# A minibinder for a Fibrobacter VWA domain-containing protein

Target sequence: MKELYVIVDVSGSMYAMGKPLIVGNILQTLSACEKLADETDRITVEKIQWDGSANEFESLIEKCNEKKTLLLTDAYSLADSCCKSRVIKDFIENSKDSLYLVLCGGDAMDVSAYKFFSSLNVVLAEDVLKTVEILMSQQDCSTEEEGW

Starting binder: GKDYYYKLVVDVIRKNKNGKLRFKRVFTVYNYEGDFTDEELDEYYDEASKEYPDGEVLLLIFLRKR

In silico complex, binder last:
């Protein structure tokens, strides 16, 4: 059984026009992945809400440490939290093999947030299926995949 | 003109013969005039479903800022 944690940023900026639709589409896609799982390659998706505060994110680190995790955010609250907390900044810098930031805003990233993301994998929302494939395949490298 | 546009991504997903998750990106469509109508979405769904009858069709709509 493969576990995937999903942190959903529910802070104020995430309610701007279009962002709830993007988050909903990602969660629908993940639900489809979970539904298609069979007993031999089962995927379990654990969804966790994050209010955007540094204090709550520090608590989430304990739950998600060393776990495959998608962070659904527009990055504003994350950049702010990294500035306020060395614990969060260190977690982001040391989690590139397990943590993927899924951008739920426009195509542009805040320049200050880019500095923290250089050590973290950043993907567009429409590429979440590819990201799930990568994260889940890391556990089964001995099995050769056949096509479609 | 608006400061935003709609992007439709139509993916099909399934498990292959070895139980591995696979997907195909069938369409990427942009609409700068407004949201996609139900009739338009049904047409894309039907076309993807005909091309890939063994998969589950996902219609993913993104509102993007220019």
């Amino acid at each position: 059984m493969k576990e995937l944690y999903v942190i959903v940023d529910v802070s104020g900026s995430m309610y701007a026009m279009g962002k709830p639709l993007i988050v909903g589409n990602i969660l629908q896609t993940l639900s489809a992945c979970e539904k298609l799982a069979d007993e031999t390659d089962r995927i379990t998706v654990e969804k966790i809400q994050w209010d955007g505060s540094a204090n709550e994110f520090e608590s989430l680190i304990e739950k998600c440490n060393e776990k495959k995790t998608l962070l659904l955010t527009d990055a504003y609250s994350l950049a702010d939290s990294c500035c306020k907390s060395r614990v969060i900044k260190d977690f982001i810098e040391n989690s590139k093999d397990s943590l993927y930031l899924v951008l739920c805003g426009g195509d542009a990233m805040d320049v200050s947030a880019y500095k923290f993301f250089s050590s973290l994998n950043v993907v567009l929302a429409e590429d979440v299926l590819k990201t799930v494939e990568i994260l889940m395949s890391q556990q089964d490298c001995s099995t050769e995949e056949e096509g479609w | 003109g608006k400061d935003y546009y709609y992007k439709l991504v139509v993916d099909v997903i399934r498990k292959n013969k070895n139980g591995k998750l696979r997907f195909k990106r069938v369409f990427t469509v942009y609409n700068y005039e407004g949201d996609f109508t139900d009739e338009e979405l049904d047409e894309y769904y039907d076309e993807a479903s005909k091309e890939y009858p063994d998969g589950e069709v996902l219609l993913l709509i993104f509102l993007r800022k220019r």

All structures and changes in binding described here are predicted, not measured.

## The target's tail and nearby helices

Step 1 substitutes R22K and R64S in the binder, and the modelled interface is about as good as before. K22 keeps the arginine's salt bridge to target E133 and its contact with W148, and also reaches E146 and G147. S64 gives up a salt bridge to target E126. Either both changes are minor or they offset each other. The starting design remains the template.

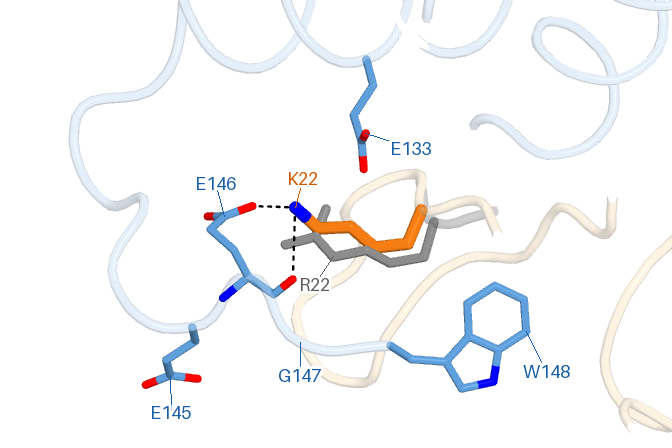
R22K near target E133, E146 and W148, with the old side chain gray, the new one orange and target residues blue. Dashes in these pictures mark polar contacts in a single prediction; the description keeps to bonds found in a majority of the models.

With V12A and F23V in step 2, the modelled interface improves greatly. A12 touches target W148, as valine did. V23 retains target L129 and E133, leaves K130 and adds a backbone hydrogen bond to E133, so the smaller side chain may let strand 2 settle closer to that helix. Binder D54 gains a hydrogen bond to W148, while K15 and R22 lose salt bridges. The pair becomes part of the template.

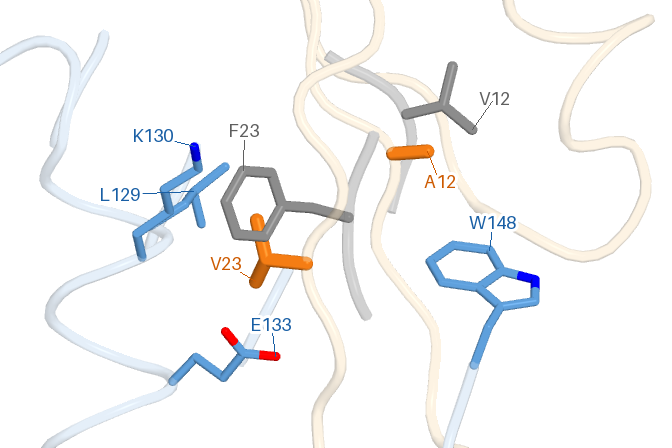
F23V and V12A with target L129, K130, E133 and W148.

Step 3, R14Y with G19Y, is far less likely to bind, by the model. Binder R14 had rested against target W148 and hydrogen-bonded to its backbone, while G19 only grazed D38 and D41. The variant cannot be placed reliably on the target, so there are no new contacts to interpret. Losing the arginine or the glycine's flexibility could be responsible. Neither substitution is kept.

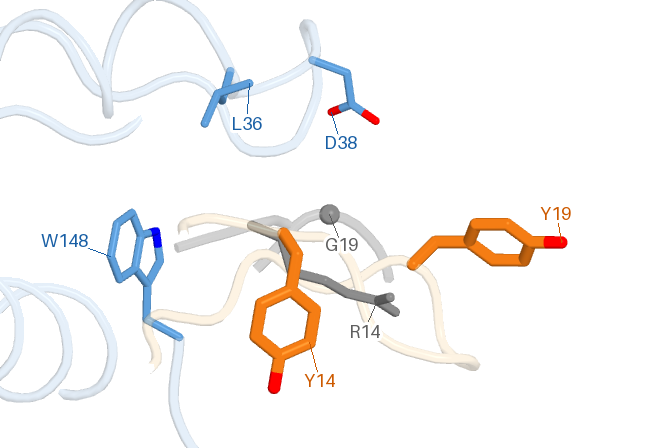
R14Y and G19Y with target L36, D38 and W148.

The modelled interface improves in step 4, with K15L and K20I. L15 lies against target L36 and A37, a nonpolar patch that suits leucine, and gives up the lysine's hydrogen bond to the D41 backbone. I20 still touches target D140. It loses salt bridges to D41 and D140, but also removes a positive charge from beside target K2, which may help. Both substitutions enter the template.

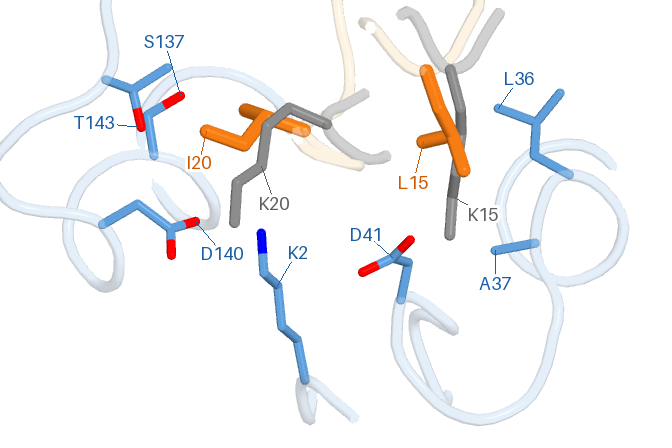
K20I and K15L with target K2, L36, A37, D41 and D140.

## Strands 1 and 3 across the helical face

Step 5 combines Y4M, L15Y and L60N, leaving the modelled interface essentially level. Y15 keeps target L36 and A37, adds I43 and hydrogen-bonds to the C33 backbone. N60 turns a nonpolar contact with target T29 into a hydrogen bond. M4 loses target M17, and binder L63 leaves M17 and G18. Gains and losses may balance, and the template is unchanged.

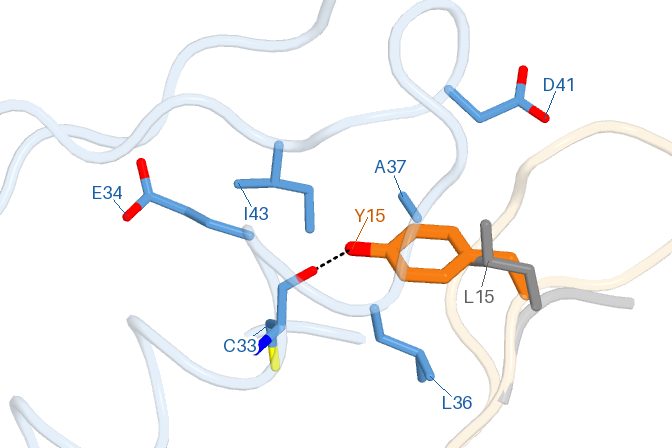
L15Y with target C33, L36, A37 and I43.

In step 6, K7Y, K24F and L63W make the modelled interface deteriorate sharply. Y7 replaces a salt bridge to target E126 with a neutral hydrogen bond. W63 meets target I22 instead of M17 and G18. F24 stays on target W148, but binder R22 loses its contact and D54 its hydrogen bond there. Lost charge pairing and added bulk are both plausible causes, and the set is dropped.

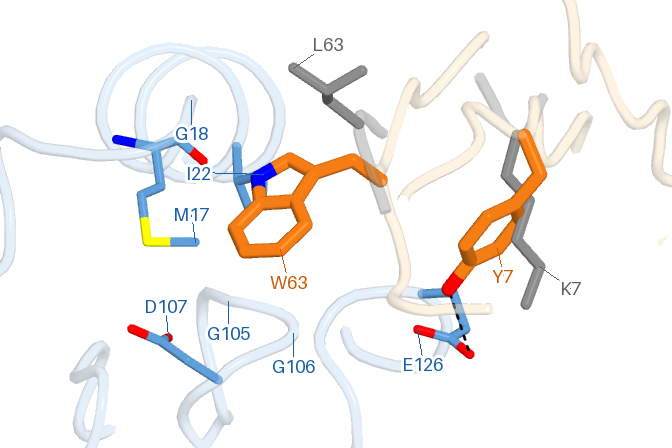
L63W and K7Y with target M17, G18, I22 and E126.

L58Y and I61Q, in step 7, also give a design much less likely to bind, by the model. Y58 keeps target A32 but trades L129 for T29. Q61 only brushes target N25, without the backbone hydrogen bond that I61 made, and binder L63 leaves M17 and G18. This suggests that strand 3 has shifted, though either substitution could have moved it. The template stays.

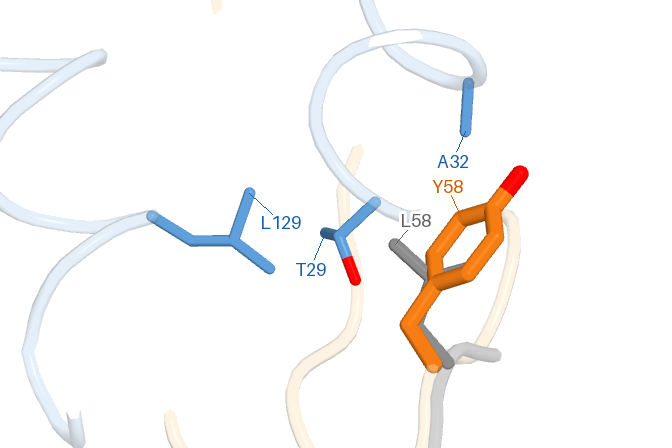
L58Y with target T29, A32 and L129.

## Around target W148 and E126

Step 8 introduces R14W, G19H and D54Y, and the modelled interface deteriorates. H19 gains a hydrogen bond to target D41, but W14 and Y54 lose the hydrogen bonds their predecessors made to W148. Although Y54 still touches that tryptophan, W14 hardly does, and binder A12, R22 and K24 lose it. The added rings seem to disrupt the cluster around the target's tail. None is kept.

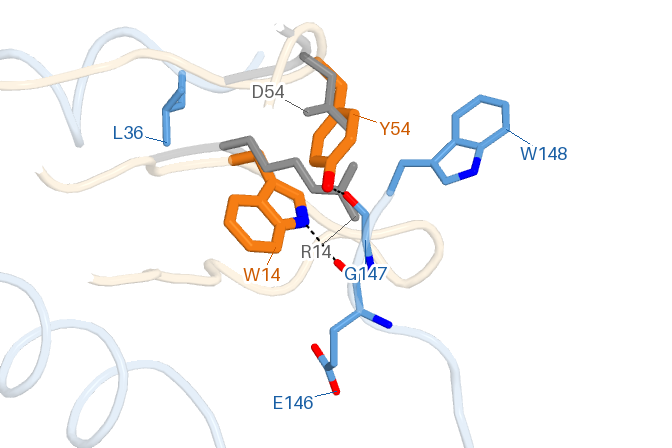
R14W and D54Y with target L36, E146, G147 and W148.

Step 9, with D11N, N18K and F62L, is more likely to bind, by the model. N11 still touches target L129, and K18, like the asparagine, makes little contact. L62 keeps the phenylalanine's partners, target I22, A125 and E126, while binder L60 gains N25 and I26. The smaller leucine may seat strand 3 better, and the more positive charge may suit this acidic target, but the effects cannot be separated. All three are carried forward.

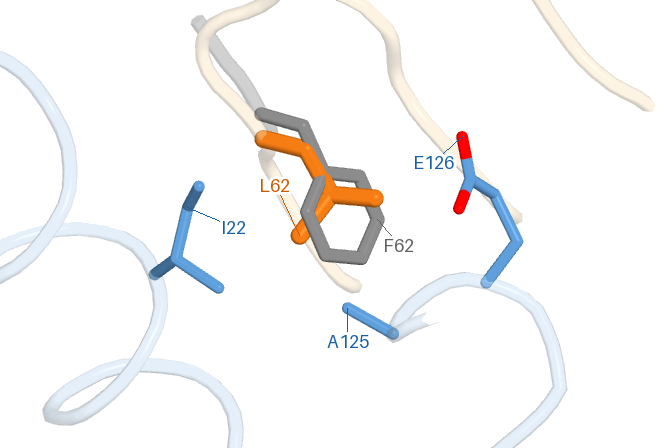
F62L with target I22, A125 and E126.

K24R and I61L make no appreciable difference to the modelled interface in step 10. R24 stays against target W148 and adds a salt bridge to E133 and a hydrogen bond to the E146 backbone; the contacts do not explain why this brings no gain. L61 preserves the backbone hydrogen bond to target N25, as Q61 did not. The template is retained.

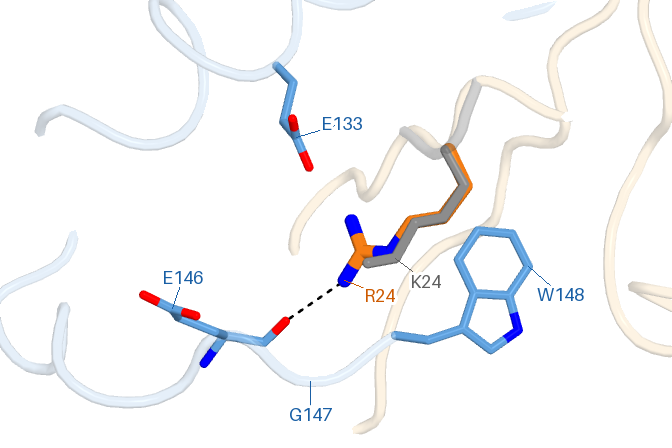
K24R with target E133, E146, G147 and W148.

## The helix from target N25 to L36 and its neighbors

Step 11 pairs I13Y with R64M, and the modelled interface deteriorates greatly. Y13 extends beyond target C33 and L36 to T29 and L129, while binder L58 loses A32 and L60 loses I26. M64 forfeits the salt bridge to target E126 and a hydrogen bond to the G105 backbone. Since R64S was tolerated in step 1, crowding by the tyrosine is the likelier cause, although the template differed then. Both are discarded.

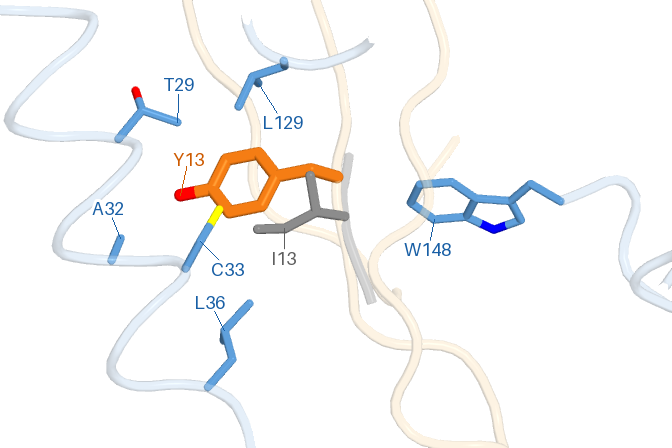
I13Y with target T29, C33, L36 and L129.

After A12V and L63I in step 12, the design is about as likely to bind, by the model. V12 touches target W148 as alanine does, and I63 keeps G18 while adding target L21 and I22. Restoring valine at little apparent cost hints that F23V mattered more in step 2, though L63I could mask a loss. The template does not change.

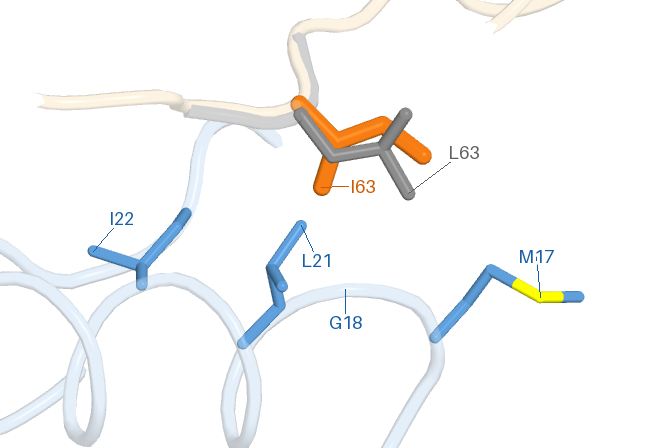
L63I with target M17, G18, L21 and I22.

The modelled interface deteriorates in step 13, which tries I13W and Y52M. M52 maintains the tyrosine's contact with target W148. W13 adds target T29, A32 and L129 to the isoleucine's partners, but binder K7, N11 and L21 lose contacts with E126, L129 and I43, respectively. As with Y13, a large ring appears to touch more of the target at its neighbors' expense. The pair is not kept.

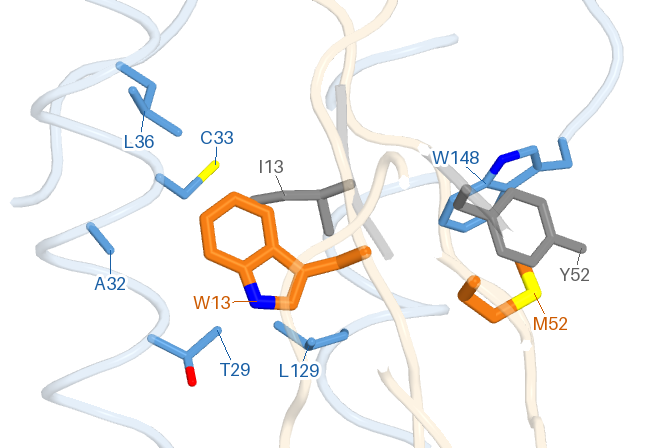
I13W and Y52M with target T29, A32, C33, L36, L129 and W148.

Step 14 brings G55Y and L58V, and the modelled interface holds roughly steady. G55 only skimmed target W148, and Y55 finds no consistent partner. V58 keeps target A32 and L129 and adds T29, so a smaller aliphatic residue seems to fit. Binder R14 loses its hydrogen bond to W148 here, suggesting that this bond alone is not essential. The template stands.

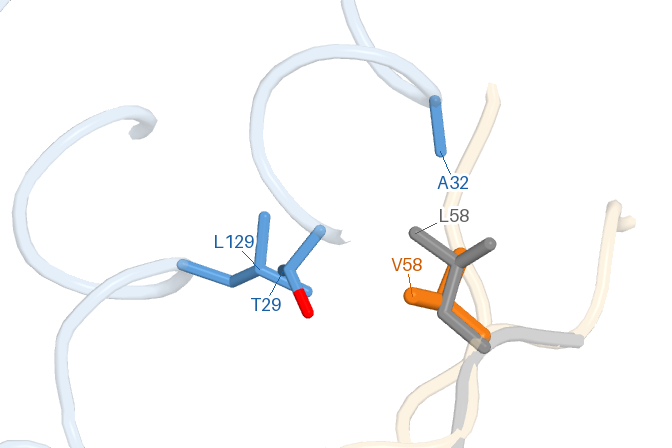
L58V with target T29, A32 and L129.

## Strand 2 along target E126 to E133

With V23A and R25P in step 15, the modelled interface neither improves nor deteriorates noticeably. A23 keeps target L129 and the backbone hydrogen bond to E133, consistent with a small residue being enough. P25 loses the arginine's salt bridge to target D127 and hydrogen bond to the E126 backbone, which appear dispensable in this combination. Neither is adopted.

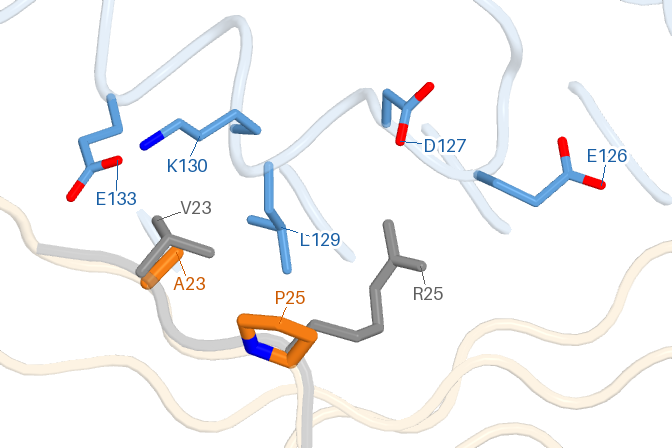
V23A and R25P with target E126, D127, L129, K130 and E133.

Step 16, combining R14Y, L21V and R25E, is far less likely to bind, by the model, and yields no dependable placement on the target. The substitutions remove the arginine beside target W148, shorten the leucine that met I43 and V132, and put an acid where R25 paired with D127. Charge repulsion may contribute, and every design with an aromatic at binder position 14 fares worse, though never with that change alone. The set is dropped.

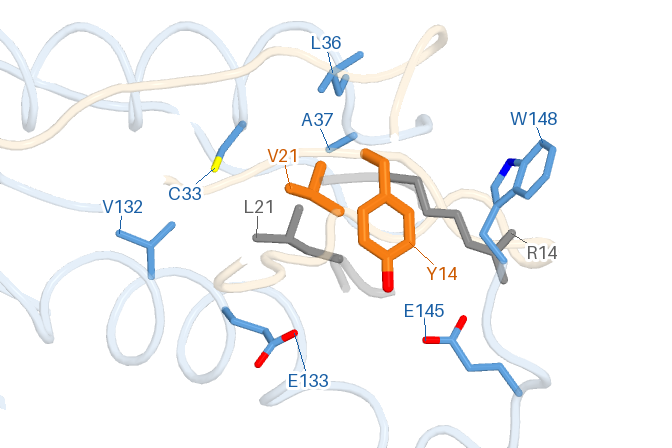
L21V and R14Y with target C33, L36, V132 and W148.

## The resulting design and the target's preferences

The best design is the template from step 9, carrying D11N, V12A, K15L, N18K, K20I, F23V and F62L. Its interface is confidently predicted, and it is far more likely to bind than the start, by the model.

Final binder: GKDYYYKLVVNAIRLNKKGILRVKRVFTVYNYEGDFTDEELDEYYDEASKEYPDGEVLLLILLRKR

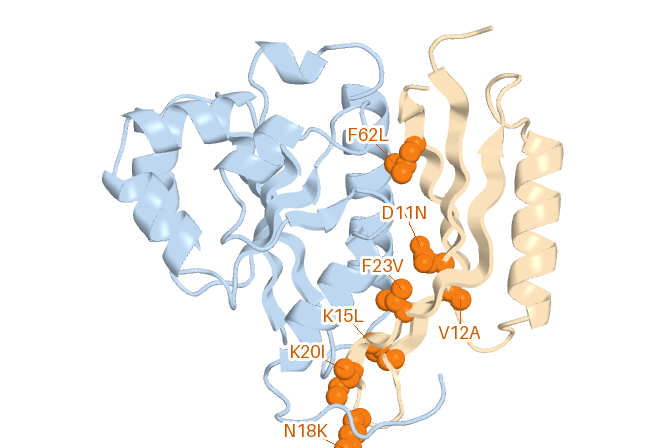
The final complex, with the target pale blue, the binder pale orange and side chains that differ from the start as orange spheres.

The predictions favor mostly aliphatic side chains against the target's helices: binder I13 and L15 at target L36, leucine or valine at binder 58 against A32 and L129, and binder L62 at I22 and A125. Valine or alanine at binder 23 and isoleucine or leucine at 61 preserve backbone hydrogen bonds to target E133 and N25.

They also favor keeping binder R14 beside target W148, with A12, K24 and Y52 around it, and binder K7 paired with target E126. The salt bridges from binder R25 and R64 appear less important.

Large aromatics at binder 13 and 14 are the clearest things to avoid. Rings at 7, 19, 24, 54, 58 and 63, glutamine at 61 and an acid at 25 are also suspect, though each was tried only alongside other substitutions.